The target is a DUF3850 domain-containing protein from Listeria booriae, or possibly one domain of it: MNLLERERQMMTYFLKNQTPLEITYRYFPTSSSSYKERQRMKCNDSIGAANFHMLKIAPEHFADIVHHNKRFETRINDRHFKLWDYLLLQEWENGKFTSNFLLVQINFISSAMQRENHVCMGFTFVN

The starting design is a 75-residue minibinder: MWKEEVKELLKELPPERRKKLEKVVDKVAEKAEERKGYGKEGLEDLAKEAVKELDNPKDPEQIAFAAFLVIVILP

The site combines a helix near the target's N-terminus with several strands and loops. The binder's first helix lies against target Leu3, Arg8, Met11 and Leu15, and its third against target Phe101 to Leu103. Its fourth helix reaches from target Gln90 and Phe97 across a hydrophobic surface that includes Met10, Phe14, Phe52 and Tyr86.

Every structure and every effect on binding described here is predicted by computation, not measured. Each round mutates the parent, meaning the best binder so far, and is judged against it.

Q: What does Glu44→Met do in the binder's third helix?

A: It is predicted to improve binding. Glutamate rests against target Leu102 and Leu103; methionine keeps those contacts and also reaches target Phe125, while binder Val72 loses touch with target Tyr25. A flexible, uncharged side chain probably suits these hydrophobic neighbours better than a carboxylate. This variant becomes the parent.

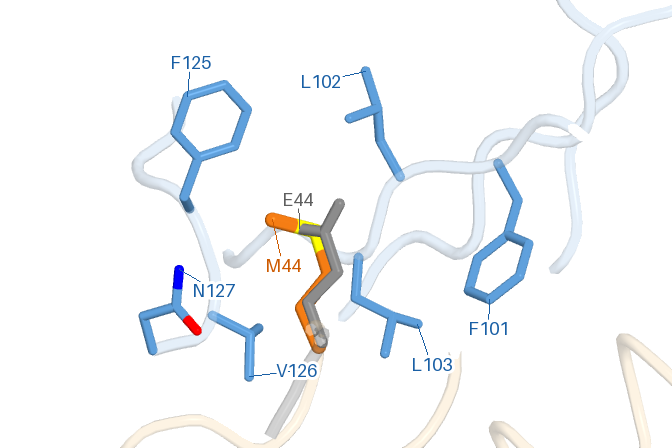
Glu44→Met beside target Leu102, Leu103 and Phe125, with the old side chain gray, the new one orange and target residues blue. Dashes in these pictures mark polar contacts in a single prediction; the discussion ignores those that don't recur across predictions.

Q: How do Met44→Gln and Lys48→Phe fare together in that helix?

A: The pair is predicted to weaken binding, so the parent stays. Gln44 gains a hydrogen bond to the backbone of target Leu103 but gives up target Phe125. Phe48 lies against target Phe101 as lysine does, but lacks lysine's hydrogen bond to that residue's backbone. Either mutation could be responsible.

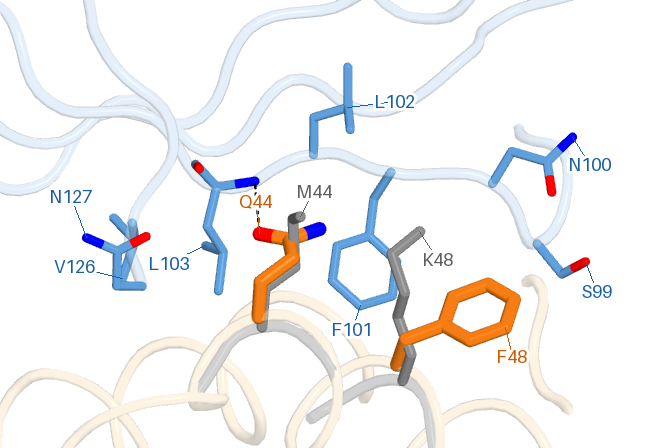
Met44→Gln and Lys48→Phe near target Phe101, Leu102 and Leu103.

Q: What follows from Ile71→Val with Val72→Asp, in the fourth helix?

A: The predicted effect is strongly negative, and the pair is dropped. In the parent, Ile71 nestles against target Tyr86, Leu103 and Val126, and Val72 against target Met10 and Tyr27. The variant cannot be placed reliably on the target, so its contacts are unknown. Shortening one hydrophobic side chain and putting a charge beside it plausibly disrupts this patch.

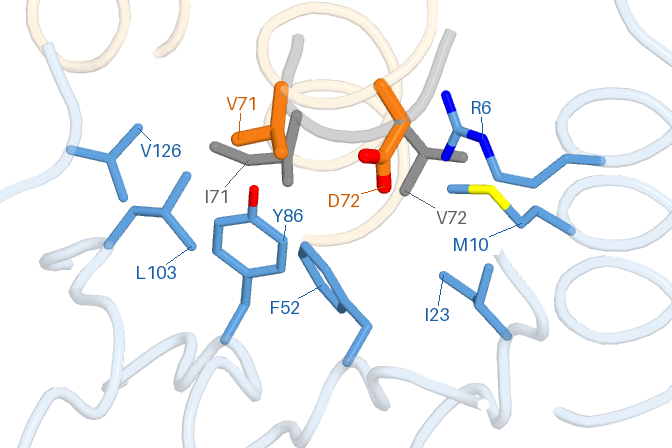
Ile71→Val and Val72→Asp with target Met10, Tyr86, Leu103 and Val126.

Q: What happens with Leu9→Val in the first helix?

A: The variant is less likely to bind, by the model, and is set aside. Leucine touches both Arg8 and Met11 of the target, whereas valine touches only Met11, probably because it is shorter. Contacts shift farther away too: binder Phe65 picks up target Leu15, while binder Met44 and Ala67 lose target Phe125 and Leu103, respectively.

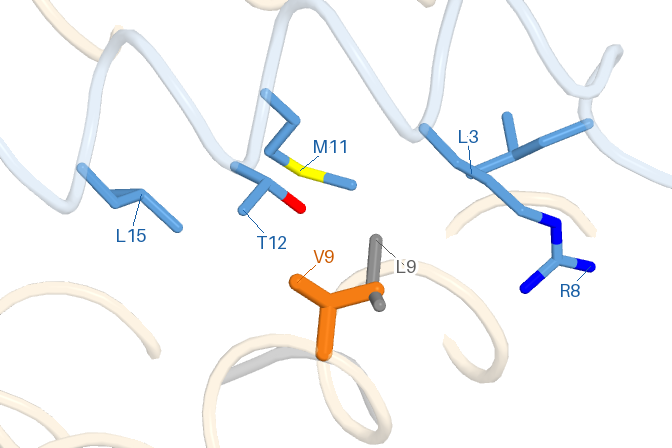
Leu9→Val facing target Arg8 and Met11.

Q: One helical turn earlier, what does Glu5→Val do?

A: It is predicted to impair binding, and Glu5 stays. The glutamate lies against target Asn2 and Leu3, hydrogen-bonds to the Leu3 backbone and forms a salt bridge with target Arg8. Valine, short and nonpolar, makes no lasting contact with the target, which likely explains the loss.

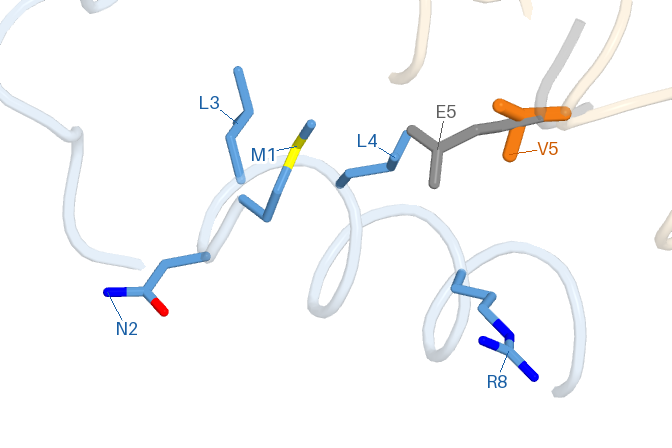
Glu5→Val near target Asn2, Leu3 and Arg8.

Q: What is the effect of Lys58→Leu, in the loop before the fourth helix, with Pro75→Tyr at the C-terminus?

A: The combination is predicted to be deleterious and is not kept. Leu58 touches target Thr98 and Ser99 just as lysine does. Tyr75 settles against target Val126, but the backbone hydrogen bond from binder position 75 to target Tyr35 disappears, as does binder Leu43's contact with Val126. The cost cannot be assigned to one mutation.

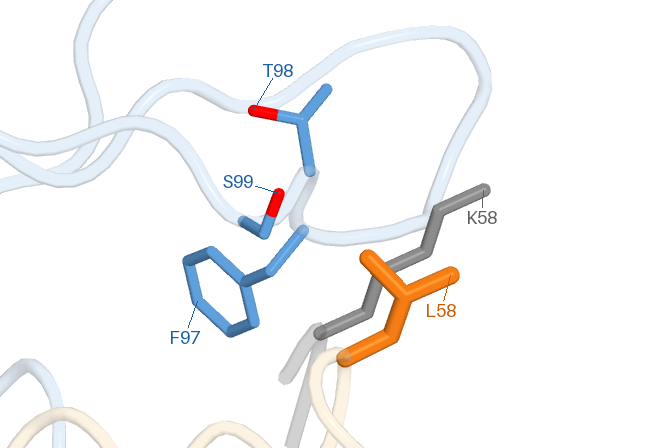
Lys58→Leu beside target Phe97, Thr98 and Ser99.

Q: How does Glu5→Val fare alongside Gly42→Ala, in the loop before the third helix?

A: The predicted effect is negative, leaving the parent unchanged. Val5 touches target Leu3 this time, but the hydrogen bond and the salt bridge with target Arg8 are still missing. Binder position 42 only grazes target Asn127 as either glycine or alanine. Since Glu5→Val is unfavorable alone, it may well account for the result.

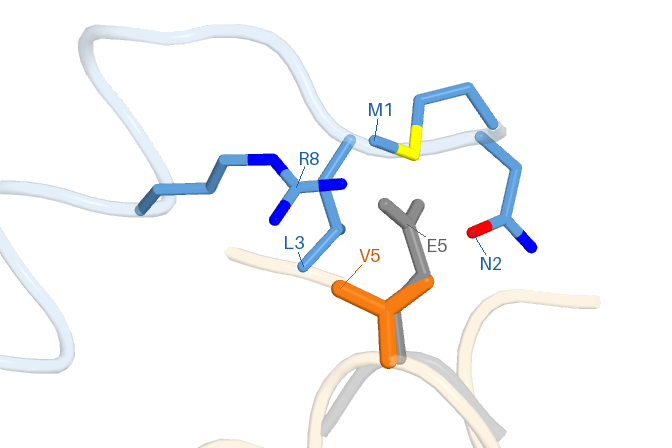
Glu5→Val with target Met1, Asn2, Leu3 and Arg8.

Q: What about Trp2→Leu, at the start of the first helix?

A: Binding is predicted to weaken, so Trp2 remains. Tryptophan only brushes target Met1 and Leu3, while leucine does settle against Leu3, so the local contacts do not explain the outcome. Farther off, binder Met44 loses target Phe125, and binder Lys48 loses its hydrogen bond to the target Phe101 backbone.

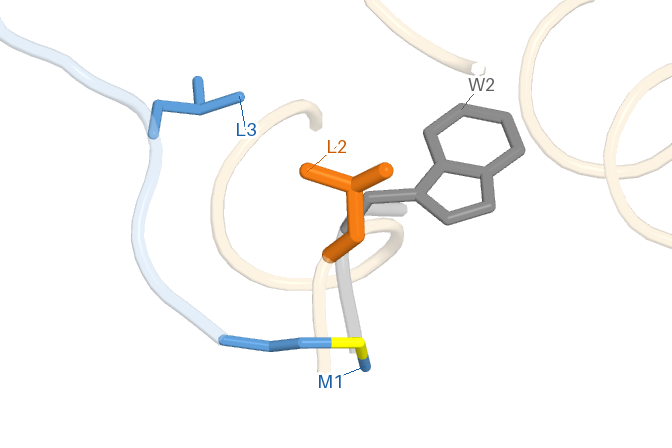
Trp2→Leu next to target Met1 and Leu3.

Q: What does Ile63→Gln do, early in the fourth helix?

A: It is predicted to strengthen binding greatly. Isoleucine lies against target Gln90, Ser99 and Phe101, but its side chain cannot form hydrogen bonds. Glutamine keeps the Phe101 contact and hydrogen-bonds to target Gln90 and the backbone of target Thr98. Its amide appears to satisfy polar groups that isoleucine merely covers.

Binder Met44 also shifts from target Phe125 toward Phe101, and binder Lys48 loses its hydrogen bond to the Phe101 backbone, so those interactions seem dispensable. The new parent carries Met44 and Gln63.

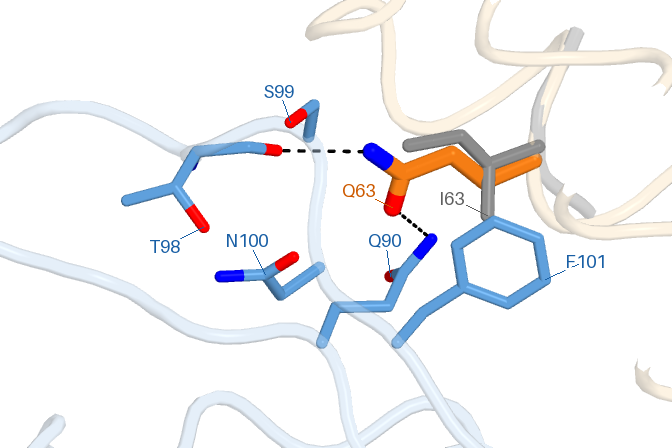
Ile63→Gln among target Gln90, Thr98, Ser99 and Phe101.

Q: How does this parent respond to Leu9→Arg with Ile71→Ala?

A: It becomes less likely to bind, by the model, and neither mutation is kept. Arg9 retains target Met11 and gains Leu15 but leaves target Arg8, whose like charge may repel it. Ala71 touches target Tyr86 instead of Leu103 and Val126, and probably fills that hydrophobic space less well than isoleucine. Both are plausible causes.

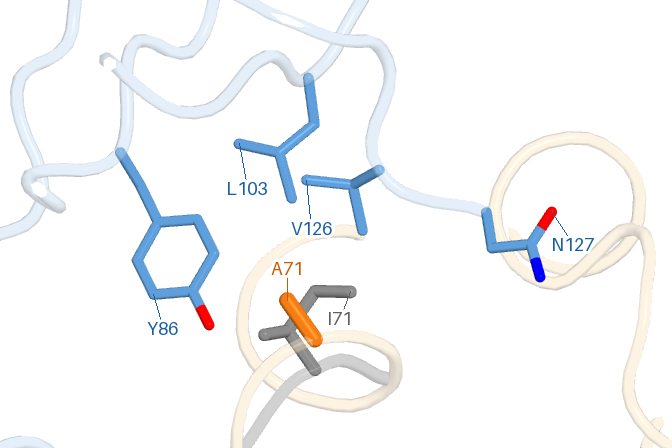
Ile71→Ala near target Tyr86, Leu103 and Val126.

Q: What does Glu5→Tyr do?

A: It is predicted to be neutral, and the parent keeps Glu5. In this parent the glutamate's only contact is its salt bridge with target Arg8, and tyrosine packs against that arginine instead. A negative charge is therefore apparently optional. Reaching Arg8 may be what counts, something valine did not do in the earlier parent.

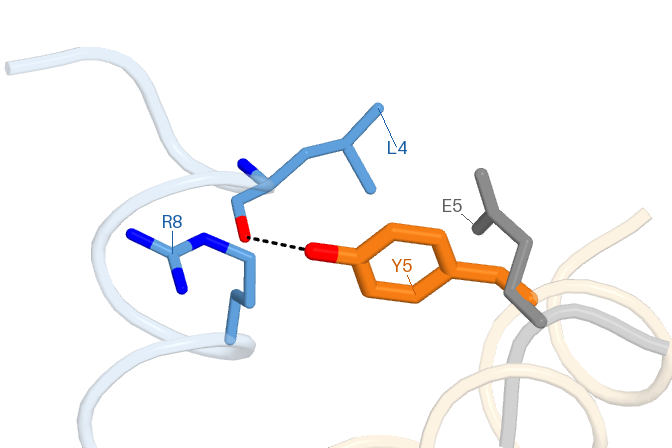
Glu5→Tyr beside target Leu4 and Arg8.

Q: What is the result of Gln63→Arg?

A: It is predicted to impair binding severely and is discarded. No dependable pose emerges to compare with glutamine's hydrogen bonds to target Gln90 and Thr98. Arginine is longer and charged, and its side chain donates hydrogen bonds without accepting them, so it may fit neither the space nor the partners beside target Phe101.

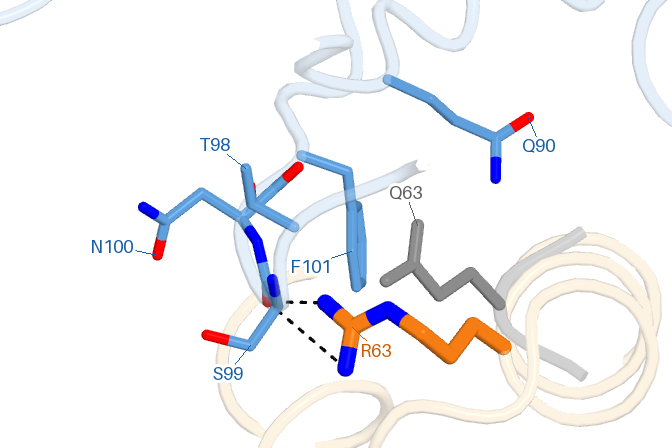
Gln63→Arg with target Gln90, Thr98 and Phe101.

Q: What comes of Lys58→Asn together with Gln63→Ala?

A: The variant is far less likely to bind, by the model, and the parent stands. Asn58 trades lysine's contacts with target Thr98 and Ser99 for a hydrogen bond to the target Phe97 backbone. Ala63 touches target Phe97 and Phe101 but cannot hydrogen-bond to target Gln90 or Thr98. Losing those bonds is the likelier cause, though this round alone cannot show it.

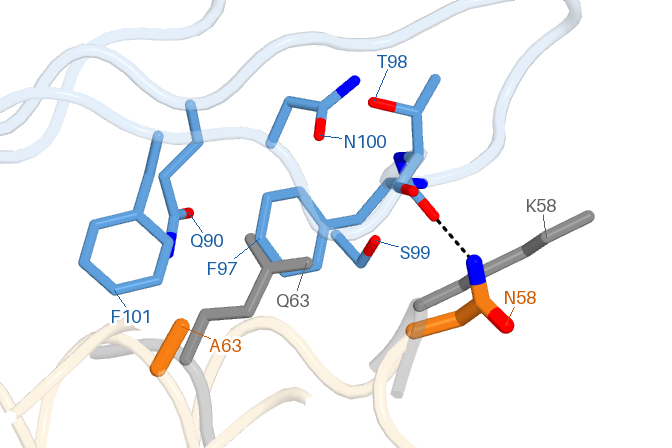
Gln63→Ala and Lys58→Asn near target Gln90, Phe97, Thr98 and Ser99.

Q: And Gln63→Ala by itself?

A: The predicted effect is again strongly negative, so Gln63 stays. Alanine touches target Phe97 and Phe101 and binder Pro60 gains target Trp92, but glutamine's hydrogen bonds are gone and binder Lys58 leaves target Thr98 and Ser99. This mutation is thus sufficient for a large predicted loss. With isoleucine and arginine also inferior, the site seems to need a neutral polar group at glutamine's reach.

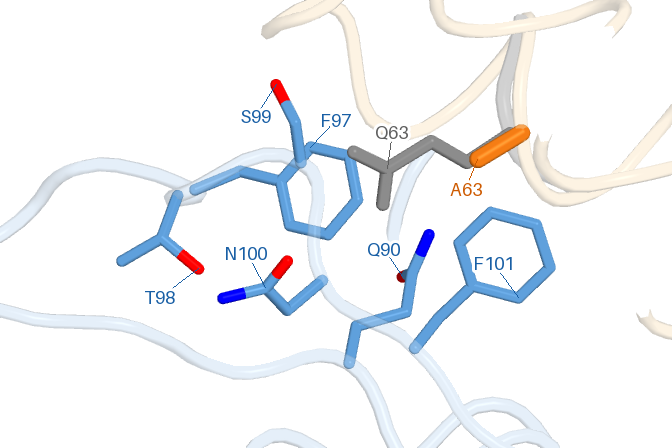
Gln63→Ala with target Gln90, Phe97, Thr98 and Phe101.

Q: What do Leu9→Gln and Lys58→His do together?

A: Predicted binding is essentially unchanged, and the pair is not adopted. Gln9 keeps leucine's contacts with target Arg8 and Met11, adding hydrogen bonds to the Arg8 backbone and target Thr12. His58 keeps target Thr98 and Ser99 and adds Phe97. New hydrogen bonds need not be a net gain, since polar groups give up water to form them; the mutations might also offset each other.

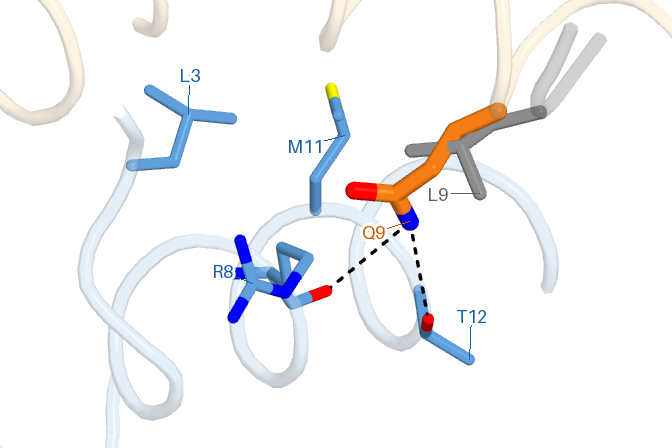
Leu9→Gln facing target Arg8, Met11 and Thr12.

Q: How does Leu9→Ile fare?

A: The mutation is predicted to be neutral, and Leu9 is retained. Isoleucine touches target Arg8 and Met11 just as leucine does. Across the variants at binder position 9, those that maintain both contacts hold level, while those that lose Arg8 fall behind. Spanning these neighbours may matter more than the exact side chain.

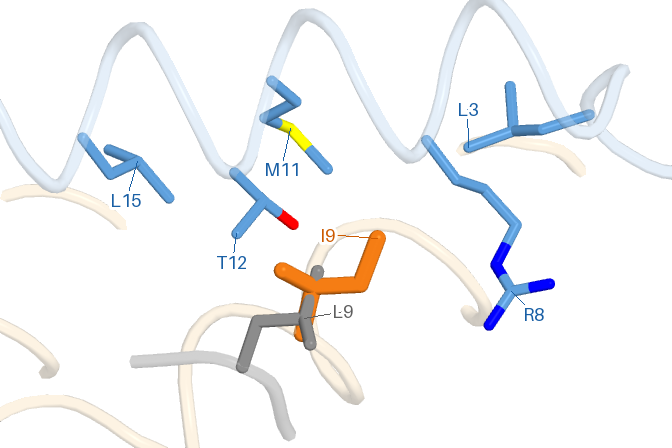
Leu9→Ile beside target Arg8 and Met11.

Q: What happens when Met44→Gln is paired with Ala47→Leu in the third helix?

A: The pair is predicted to be beneficial and joins Gln63 in the new parent. Gln44 gives up methionine's contact with target Phe101, stays against target Leu103 and hydrogen-bonds to the backbones of target Leu103 and Val126. Leu47 covers both Phe101 and Leu103, where alanine reaches only Phe101. Binder Ala67 also gains target Phe52 and Leu88.

The mutations may be complementary, with leucine supplying hydrophobic packing while glutamine engages the backbone. Neither is tested alone, and Gln44 was part of an unfavorable pair with Phe48 in an earlier parent, so the credit belongs to the combination.

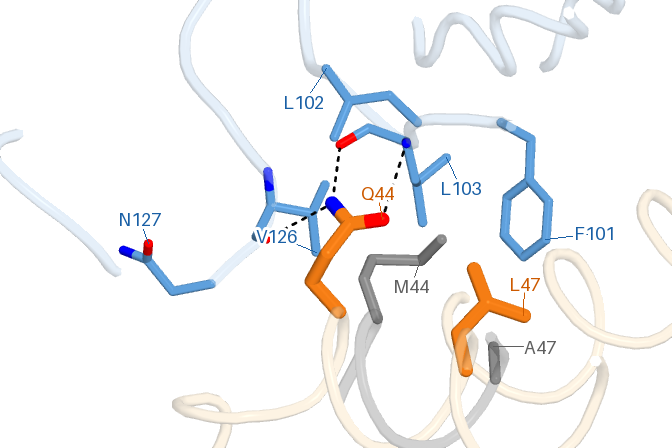
Met44→Gln and Ala47→Leu against target Phe101, Leu103 and Val126.

Q: What is the effect of Leu69→Glu with Ile71→Trp in the fourth helix?

A: They are predicted to weaken binding sharply and are rejected. In the parent, Leu69 has only glancing contact with target Met11, while Ile71 fits against target Phe52, Tyr86 and Leu103. The variant has no trustworthy pose. Tryptophan may be too bulky for that space, or glutamate may disturb the binder's own packing.

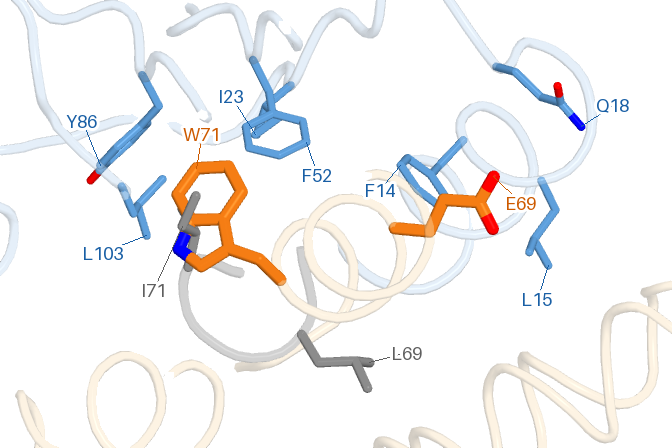
Ile71→Trp and Leu69→Glu laid onto the parent's pose, with target Phe14, Phe52, Tyr86 and Leu103.

Q: What does Lys58→Gln do in the loop?

A: The predicted effect is neutral, so lysine stays. Glutamine keeps the contact with target Thr98 and loses the one with target Ser99. Neither that contact nor a positive charge here appears essential.

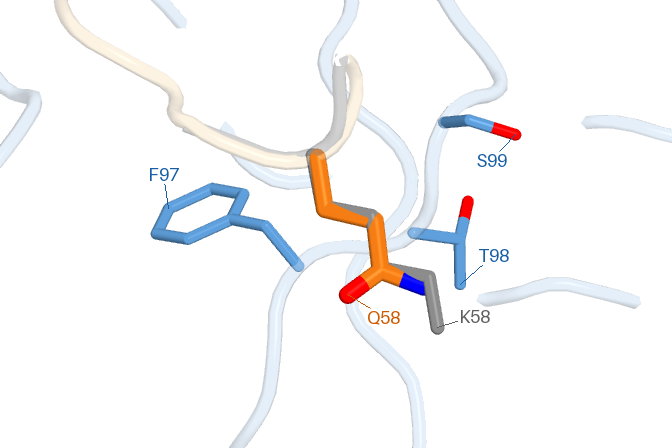
Lys58→Gln near target Phe97, Thr98 and Ser99.

The best design overall differs from the start by Glu44→Gln, Ala47→Leu and Ile63→Gln. It has a confidently modelled interface and is far more likely to bind than the starting design, by the model.

Its sequence is: MWKEEVKELLKELPPERRKKLEKVVDKVAEKAEERKGYGKEGLQDLLKEAVKELDNPKDPEQQAFAAFLVIVILP

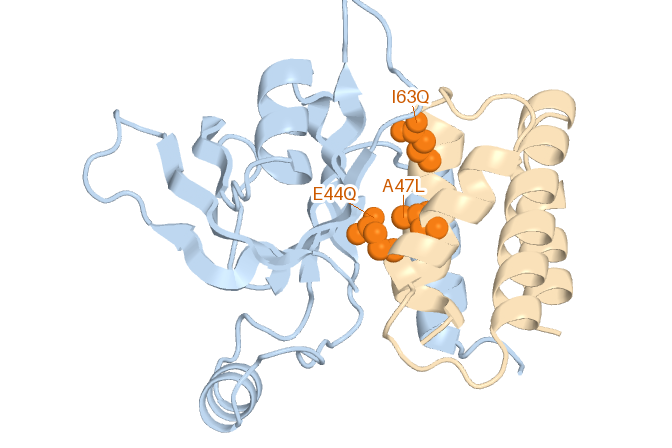
The whole final complex, with the target pale blue, the binder pale orange and the side chains that differ from the start as orange spheres.

Above all, the predictions favor glutamine at binder position 63, lying against target Phe101 and hydrogen-bonding to target Gln90 and the Thr98 backbone. Isoleucine, alanine and arginine there are all predicted to bind far less well. In the third helix, they favor binder Leu47 over target Phe101 and Leu103, combined with binder Gln44 bonding to the target backbone.

Along the fourth helix, the modelled interface is hydrophobic. Binder Phe65, Phe68, Val72 and Ile73 together cover target Met10, Met11 and Phe14, though none is tested alone, and binder Ile71 meets target Phe52, Tyr86 and Leu103. Shrinking or enlarging Ile71, or placing an acidic residue at binder position 69 or 72, appears best avoided, although all these changes come from paired mutations.

In the first helix, the predictions favor side chains that reach target Arg8: glutamate or tyrosine at binder position 5, and leucine, isoleucine or probably glutamine at position 9, where they also touch target Met11. Valine is disfavored at both, as is leucine in place of binder Trp2. Binder position 58 is more permissive, accepting lysine, glutamine and probably histidine beside the target's Thr98 loop.